How do you grip a surface that is part exposed backbone, part grease and part charge? That is the problem at this site on the leucine-responsive regulatory protein. A strand edge offers hydrogen bonds, the helix beside it presents nonpolar side chains, and arginines stand along both.

Here is the target: MAERPDLDAIDRRILAELQADGRMRINELADRVGISHPNCLRRVRALRGSGVIKAIRATIDERALGYEVVSFVTIQLESQNQATLAAFEAAIMPLPWVQQCWRLSGDADFLLKCVSTGVEGMSRQLRQFAALPGVRTIRSLPSLGQSKDGPLPIPAADGTPD

And here is our starting minibinder, 72 residues long: FHTLRDMLEEFKRLVDAGVKEFEVEYKNGDYEVKAKLFPNGGIEFEITGEDEKVDYDIFLEVFRHVFEKFYN

A model of the two together, with the target as the first chain:
Amino acid sequence: MAERPDLDAIDRRILAELQADGRMRINELADRVGISHPNCLRRVRALRGSGVIKAIRATIDERALGYEVVSFVTIQLESQNQATLAAFEAAIMPLPWVQQCWRLSGDADFLLKCVSTGVEGMSRQLRQFAALPGVRTIRSLPSLGQSKDGPLPIPAADGTPD
Amino acid sequence: FHTLRDMLEEFKRLVDAGVKEFEVEYKNGDYEVKAKLFPNGGIEFEITGEDEKVDYDIFLEVFRHVFEKFYN
């Protein structure tokens, strides 16, 4: 893996500004954080190249696209050996309706966040999970709503989040 | 219950009767299905065992019924 750069106070302010407005121009960002435009550009490129900034993306309202249901699904596999875990993860990657896949500490092996266009999609997803290798237990919990989706707190240089 | 359909039909009946919290379970030699309704209108389905043998088309009927009552 590439070595991550040390983050100074200016880098942390850049991260905070871009998290609040990912479309901010470099010139405005530089002015806000109090550095030259070339220095700001260099820092942003480094943060993106190192992977500290993973991506800059639009966030989209699922309901506007007809995704009426968000479901949280836990999966328990027949075995927790590395080959079985890796095979399940590989099988999940091409499924566009699975938005997130988390490996869990506990009696379930994975937590998935899924979207569906309606009840037909929900039913089809249960069948698709059942067809995956190694699946022993599927637990599906349709979401009743999301009350918070907050930004990542950016710690100060001393490690204290604001 | 004799069949998974019988259990899921009972789930629908209890919802229609206004029962606010319950759990029903169907188990055979191949798989087990649990279905729960919570007081906040939330539902949970848990499927264990040889889950490829489950008739998932029945779940469509249940999801549609519950969505009409609780999710929209």

The binder lays its third strand along the target's strand edge and its second helix against the target's helix. Every structure here is computed, and every binding outcome is inferred from those models, with nothing measured. We compare each trial with the incumbent, the best design so far. Substitutions are always in the binder, and residues numbered above 100 are always the target's.

## Trial 1: position 51

We begin with p.Asp51Pro, in the loop after the third strand, where aspartate rests on the target's Ala130. Assuming the binder acquires this proline, the complex is predicted to be far more stable, and we have a new incumbent. Proline keeps Ala130 and adds Val135 and Ile138. Its nonpolar ring probably suits that patch better than a carboxylate does, and may also stiffen the loop.

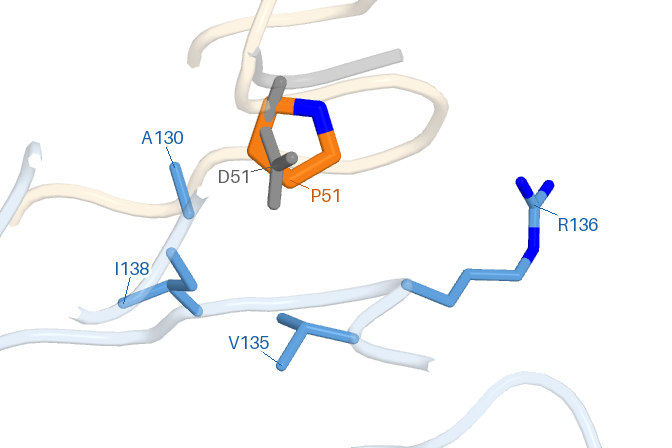
Here is p.Asp51Pro, with the old side chain gray, the new one orange, and target residues Ala130, Val135, Arg136 and Ile138 blue. Throughout, dashed lines are the polar contacts of just the one model drawn; a bond that most other predictions lack is treated as absent in the text.

## Trial 2: position 71

Next, p.Tyr71Arg replaces a loop tyrosine lying against the target's Pro142, Ser143 and Leu144. If I had to sum up the prediction in a word, it'd be neutral, so tyrosine stays. Arginine trades that packing for a salt bridge to the target's Glu68, and the two may roughly cancel.

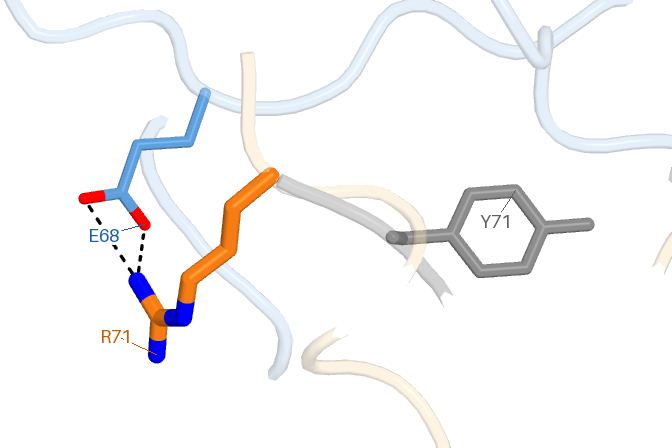
The p.Tyr71Arg substitution appears beside target Glu68, with the old binder laid onto the new pose.

## Trial 3: position 52

Now p.Glu52Asp shortens a loop residue that only grazes the target's Ala130. With this substitution, predicted binding holds steady, and the incumbent stands. Aspartate settles against Ala130 with the same charge, apparently too small a change to matter.

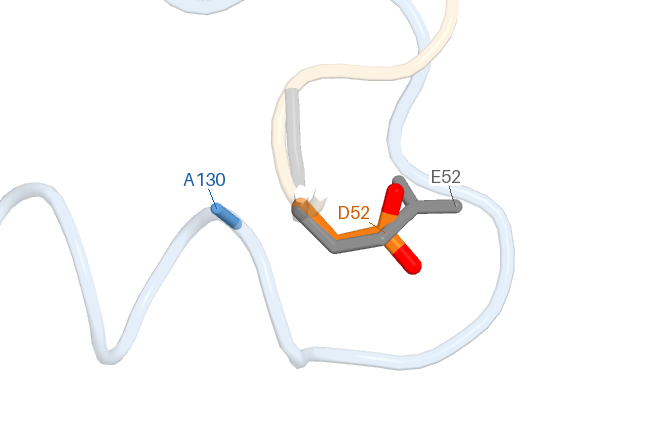
This view shows p.Glu52Asp near target Ala130.

## Trial 4: position 43

On the third strand, p.Ile43Val trims a side chain that sits on the target's Pro142. This variant's modelled affinity is similar to the incumbent's, so we keep isoleucine. Valine still reaches Pro142, suggesting that the extra carbon is dispensable.

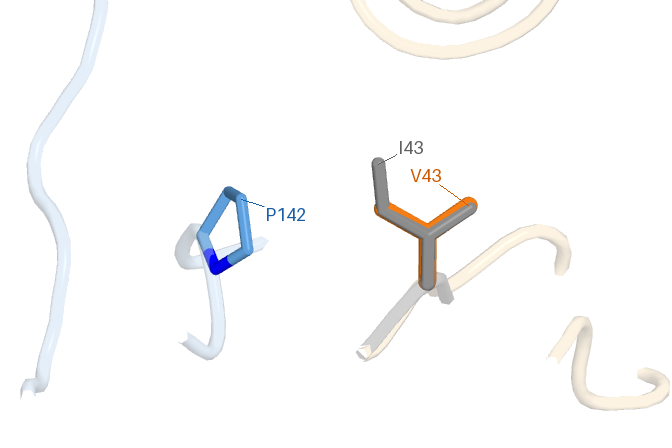
Here p.Ile43Val faces target Pro142.

## Trial 5: positions 42, 47 and 48

Take p.Gly42Leu, p.Ile47Ser and p.Thr48Glu together, all on that strand. Glycine brushes the target's Leu144, isoleucine pairs backbones with Ile138, and threonine leans on Arg136. What they produce is far weaker predicted binding, and we set them aside. The binder cannot be placed reliably, so there are no new contacts to read. The strand may be disrupted, but I can't single out a cause.

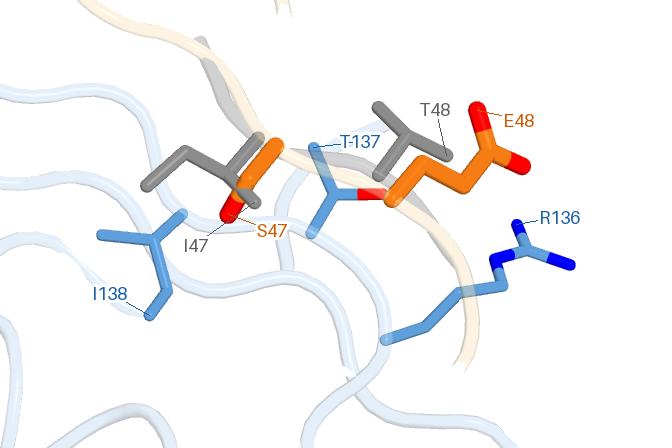
Both p.Ile47Ser and p.Thr48Glu are drawn with target Arg136, Thr137 and Ile138.

## Trial 6: positions 67 and 71

Consider p.Phe67Met with p.Tyr71Phe. The helix phenylalanine touches the target's Val69, Val119, Met122 and Pro142, while the tyrosine covers Pro142 through Leu144. The variant shows poorer computed binding and is dropped. Both new residues lose Pro142 while keeping their other partners, so uncovering that proline is a plausible cost.

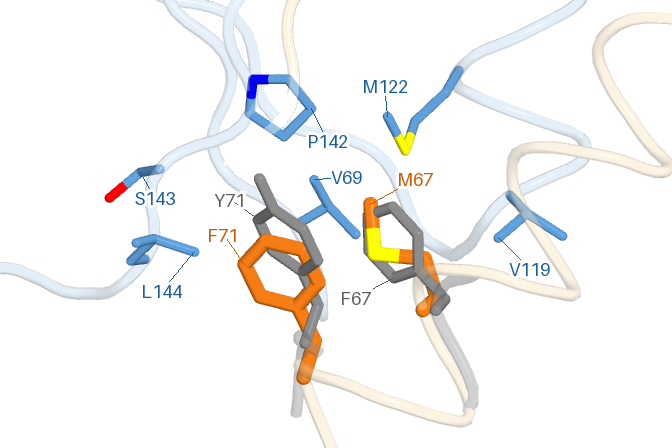
We see p.Phe67Met and p.Tyr71Phe among target Val69, Val119, Met122, Pro142 and Leu144.

## Trial 7: position 52

With p.Glu52Val we return to the glutamate that skims the target's Ala130. Assuming the binder takes valine here, we expect a less stable complex, so glutamate remains. Valine also just skims Ala130, and the contacts don't explain the loss.

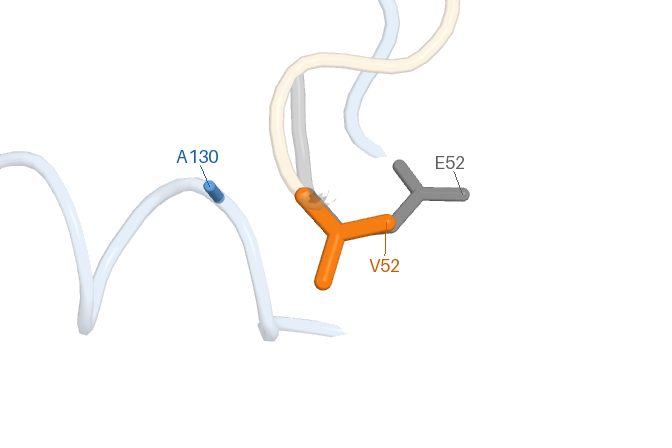
This close-up places p.Glu52Val beside target Ala130.

## Trial 8: positions 48, 51 and 59

Now combine p.Thr48Leu, p.Pro51Trp and p.Phe59Leu. Threonine meets the target's Arg136, proline covers Ala130, Val135 and Ile138, and the helix phenylalanine grazes Leu126. My word for this prediction is worse, by a wide margin, and we keep none of them. The binder shifts: Leu59 gains a hold on Leu126, Leu48 hardly reaches Arg136, and Trp51 lands on Ala131. Tryptophan may be too bulky for proline's niche, though it isn't tested alone.

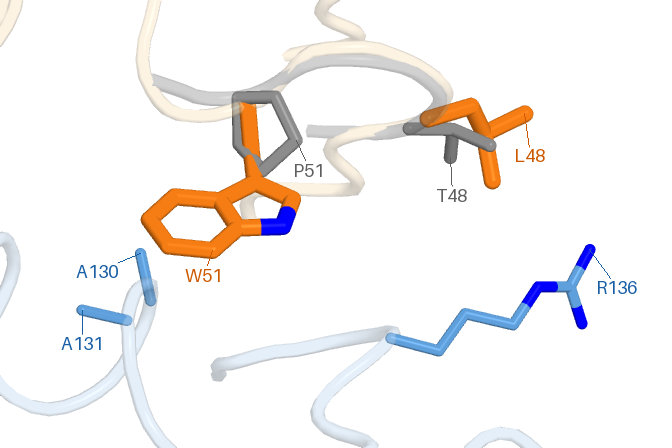
Here are p.Pro51Trp and p.Thr48Leu with target Ala130, Ala131 and Arg136, the old binder overlaid on the new pose.

## Trial 9: positions 49, 52 and 56

Next come p.Gly49Glu, p.Glu52Gln and p.Tyr56Arg. The loop glycine pairs backbones with the target's Arg136, and glutamate brushes Ala130. The helix tyrosine lies across Leu126, Arg127 and Ala130, with a backbone hydrogen bond to Ser123. With these substitutions, predicted binding weakens sharply, and the incumbent stays. Glu49 adds a salt bridge to Arg136 and Gln52 remains peripheral, but Arg56 retains only Arg127. I suspect that replacing a ring with a positive charge beside that arginine outweighs the new bridge.

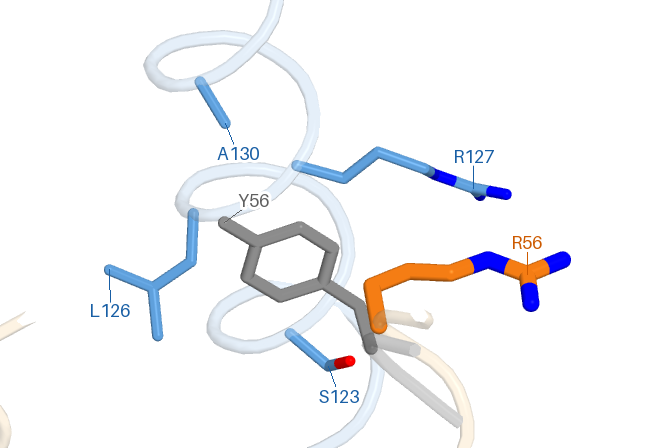
Target Ser123, Leu126, Arg127 and Ala130 are shown with p.Tyr56Arg.

## Trial 10: positions 59 and 60

On the helix, we pair p.Phe59Ile with p.Leu60Glu. Phenylalanine scarcely meets the target's Leu126, while leucine rests on Val119 and Glu120. This variant's predicted affinity is higher, and it becomes the incumbent. Ile59 stays marginal, while Glu60 keeps leucine's partners and hydrogen-bonds to Ser123. That bond might help, but Glu60 also sits near a like charge, and the binder's Arg64 loses its salt bridge to Glu120. The credit belongs to the pair.

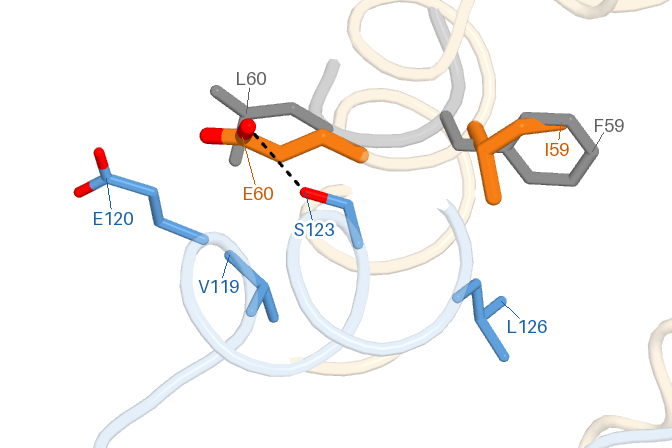
We see p.Leu60Glu and p.Phe59Ile opposite target Val119, Glu120, Ser123 and Leu126.

## Trial 11: positions 42 and 71

Now take p.Gly42Tyr and p.Tyr71Thr. Glycine grazes the target's Leu144, while Tyr71 touches both Leu144 and Pro142 and hydrogen-bonds to the proline's backbone. What the pair produces is weaker modelled binding, so we leave it. Tyr42 reaches both target residues, but Thr71 makes no lasting contact, and the binder's Ile43 and Phe67 lose Pro142. The new ring may displace more packing than it supplies.

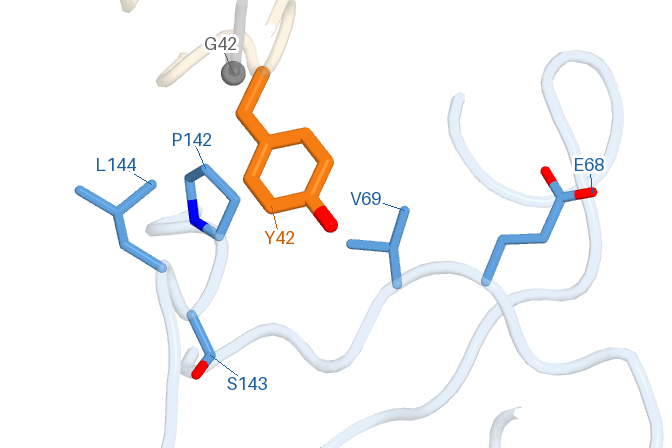
With the old binder laid onto the new pose, p.Gly42Tyr appears near target Glu68, Val69, Pro142 and Leu144.

## Trial 12: positions 45, 46 and 56

Here we have p.Phe45Val, p.Glu46Ile and p.Tyr56Phe. On the strand, phenylalanine pairs backbones with the target's Ser140, and glutamate touches Thr137 and Arg139. Tyrosine covers Leu126, Arg127 and Ala130. The variant shows better predicted binding, and all three substitutions go forward. Val45 and Phe56 preserve the old contacts, Ile46 keeps only Arg139, and the binder's Glu60 loses its hydrogen bond. The contacts don't explain the gain; perhaps the beta-branched valine and isoleucine steady the strand.

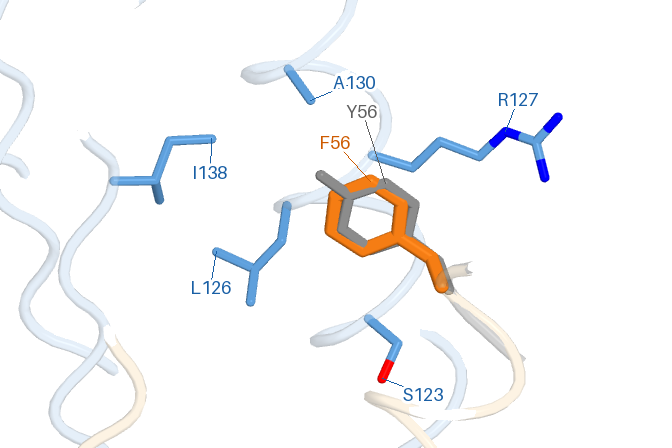
This is p.Tyr56Phe among target Ser123, Leu126, Arg127, Ala130 and Ile138.

## Trial 13: positions 47, 48 and 51

Consider p.Ile47Tyr, p.Thr48Tyr and p.Pro51Ser. Isoleucine bonds to the backbone of the target's Ile138, threonine now just brushes Arg136 and Thr137, and proline occupies its nonpolar patch. Assuming the binder acquires all three, the modelled complex is far less stable, so the incumbent holds. Both tyrosines add packing and the backbone bond survives, but serine loses Val135 and Ile138. Giving up proline's fit is a likely contributor.

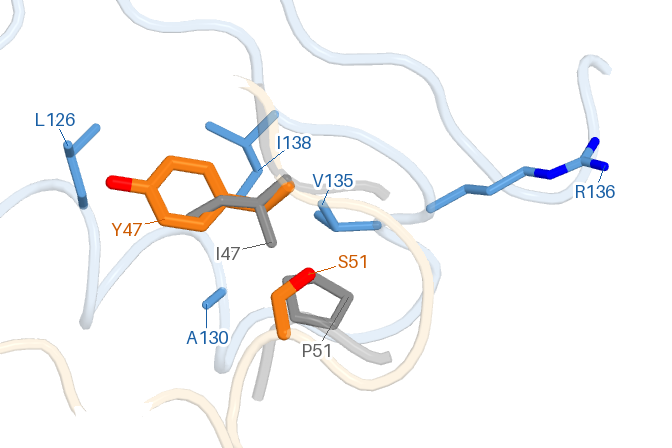
Both p.Ile47Tyr and p.Pro51Ser appear with target Leu126, Ala130, Val135 and Ile138.

## Trial 14: positions 47, 48 and 63

Next, p.Ile47Asn and p.Thr48His alter those same strand residues, while p.Phe63Thr replaces a helix ring spanning the target's Val119, Met122, Leu126 and Pro142. In a word, the prediction is worse, and greatly so; none is kept. Asn47 preserves the backbone pairing and His48 hydrogen-bonds to Thr137. But Thr63 misses Leu126 and Pro142, and the binder's Pro51 slips off Val135 and Ile138. Lost nonpolar packing probably outweighs the polar gain.

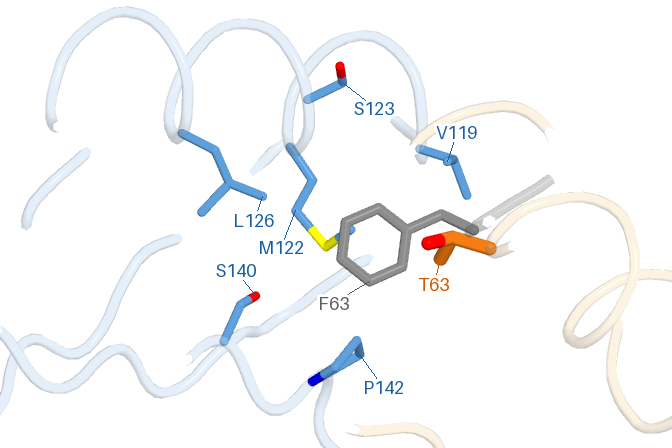
Here p.Phe63Thr is drawn with target Val119, Met122, Leu126 and Pro142.

## Trial 15: positions 43, 46 and 62

Now come p.Ile43Val, p.Ile46Thr and p.Val62Ile. The isoleucines touch the target's Pro142 and Arg139 respectively, and the helix valine has no regular target partner. With these substitutions, computed binding holds steady, and the incumbent remains. Each position keeps its role, which may explain the tolerance, although the binder's Tyr71 lets go of Pro142.

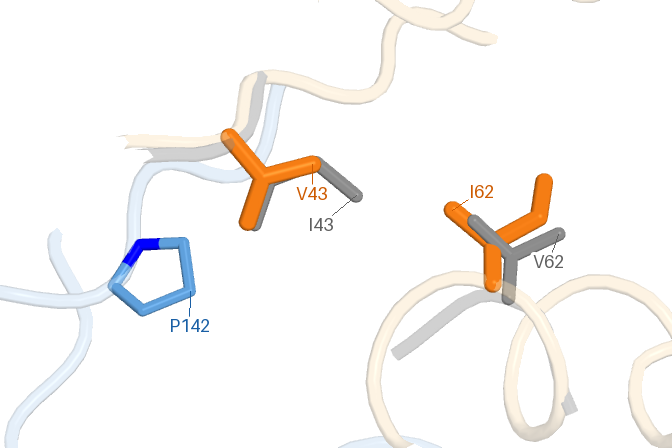
This view shows p.Ile43Val and p.Val62Ile with target Pro142.

## Trial 16: positions 46 and 51

Take p.Ile46Tyr with p.Pro51Trp. Isoleucine lies on the target's Arg139, and proline on Ala130, Val135 and Ile138. This variant's predicted affinity is far below the incumbent's, and we discard it. Tyr46 adds Thr137 and the binder's Thr48 gains hydrogen bonds, yet tryptophan holds only Ala130. Again, the vacated proline patch is my leading suspect.

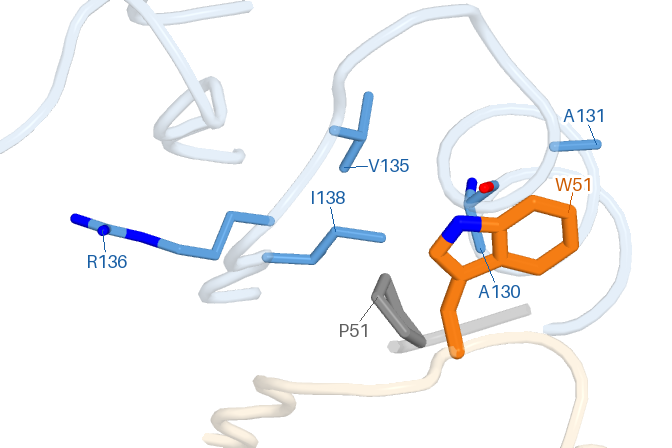
We see p.Pro51Trp beside target Ala130, Ala131, Val135 and Ile138.

## Trial 17: positions 43, 50 and 56

Here are p.Ile43Val, p.Glu50Lys and p.Phe56Tyr. Isoleucine meets the target's Pro142, the loop glutamate has no settled target contact, and phenylalanine covers Leu126, Arg127 and Ala130. What they produce is essentially unaltered predicted binding, so nothing is adopted. Valine and tyrosine keep the same partners, and lysine stays free of the target. Either ring seems to serve at position 56.

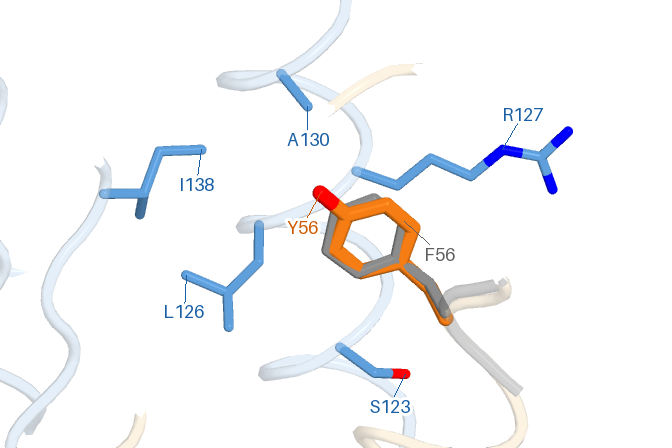
Target Ser123, Leu126, Arg127, Ala130 and Ile138 accompany p.Phe56Tyr.

## Trial 18: positions 44, 46 and 52

Now consider p.Glu44Arg, p.Ile46Thr and p.Glu52Asn. The strand's Glu44 touches the target's Leu141 and forms a salt bridge with Arg139. Isoleucine also meets Arg139, and Glu52 skims Ala130. The variant shows roughly unchanged modelled binding, and the incumbent stands. Arg44 keeps the packing without the bridge, while Thr46 and Asn52 make only glancing contacts. That bridge may be worth little, as is common where water competes.

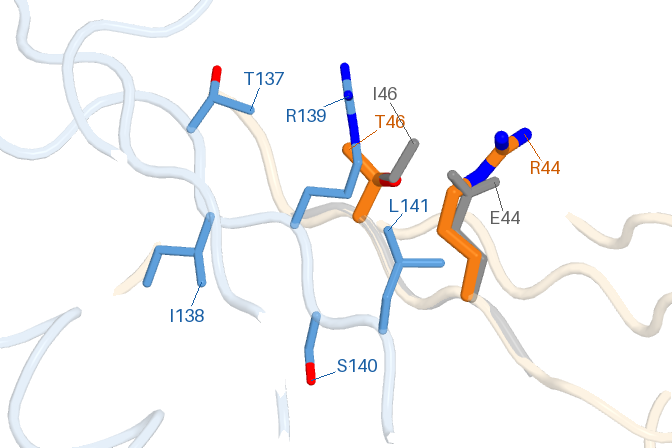
Both p.Glu44Arg and p.Ile46Thr are shown with target Thr137 through Leu141.

## Trial 19: positions 49, 56 and 67

Take p.Gly49Asp, p.Phe56His and p.Phe67Glu. Glycine pairs backbones with the target's Arg136, and Phe56 covers Leu126, Arg127 and Ala130. The binder's Phe67 sits among the target's Val69, Val119, Met122 and Pro142. Assuming the binder acquires this set, the complex is predicted to be far less stable, so we keep the incumbent. Asp49 adds a salt bridge to Arg136, but histidine loses Ala130 and the new glutamate retains only Val119. A charge in that greasy cluster is probably costly, though its effect isn't isolated.

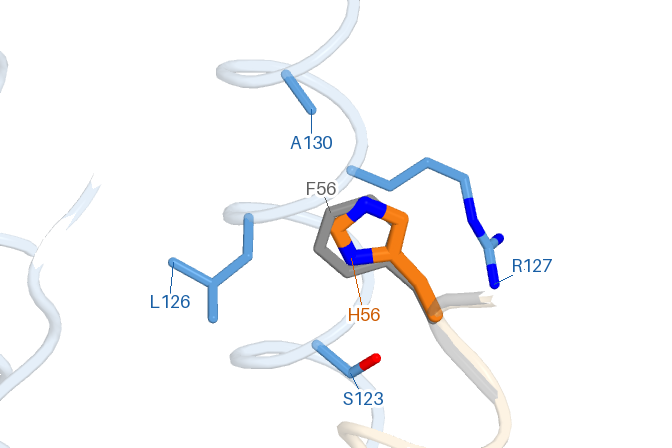
Here p.Phe56His appears with target Ser123, Leu126, Arg127 and Ala130.

## What this target asks for

The best design is the incumbent from trial 12, predicted to bind far better than the start. It carries p.Phe45Val, p.Glu46Ile, p.Asp51Pro, p.Tyr56Phe, p.Phe59Ile and p.Leu60Glu, and its interface is modelled with confidence.

Here is its sequence: FHTLRDMLEEFKRLVDAGVKEFEVEYKNGDYEVKAKLFPNGGIEVIITGEPEKVDFDIIEEVFRHVFEKFYN

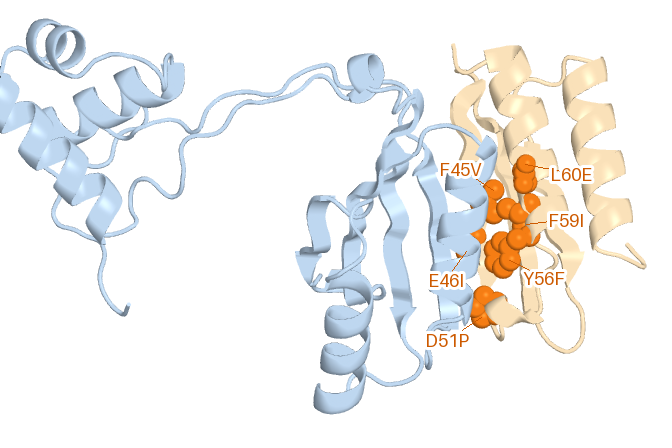
The whole complex shows the target in pale blue and the binder in pale orange, with side chains that differ from the start as orange spheres.

So what should you take away? The predictions favor a binder whose positions 45, 47 and 49 pair backbones with the target's Ser140, Ile138 and Arg136. They favor proline at 51, against Ala130, Val135 and Ile138, the one large gain we can assign to a single substitution. Along the binder's helix, they favor aromatic rings at 56, 63 and 67, covering the nonpolar surface around Val119, Met122, Leu126 and Pro142. Isoleucine at 59 and glutamate at 60 are favored as a pair.

There is some latitude at binder positions 43, 44 and 46, and tyrosine or arginine serves at 71. Position 52 tolerates aspartate but fares worse with valine. The predictions argue against replacing the proline, or trading those helix rings for small or charged side chains, although that evidence comes from combined substitutions. And don't count on polar contacts to repay lost packing: in these models, added bonds to the target's Arg136 or Thr137 never make up the difference.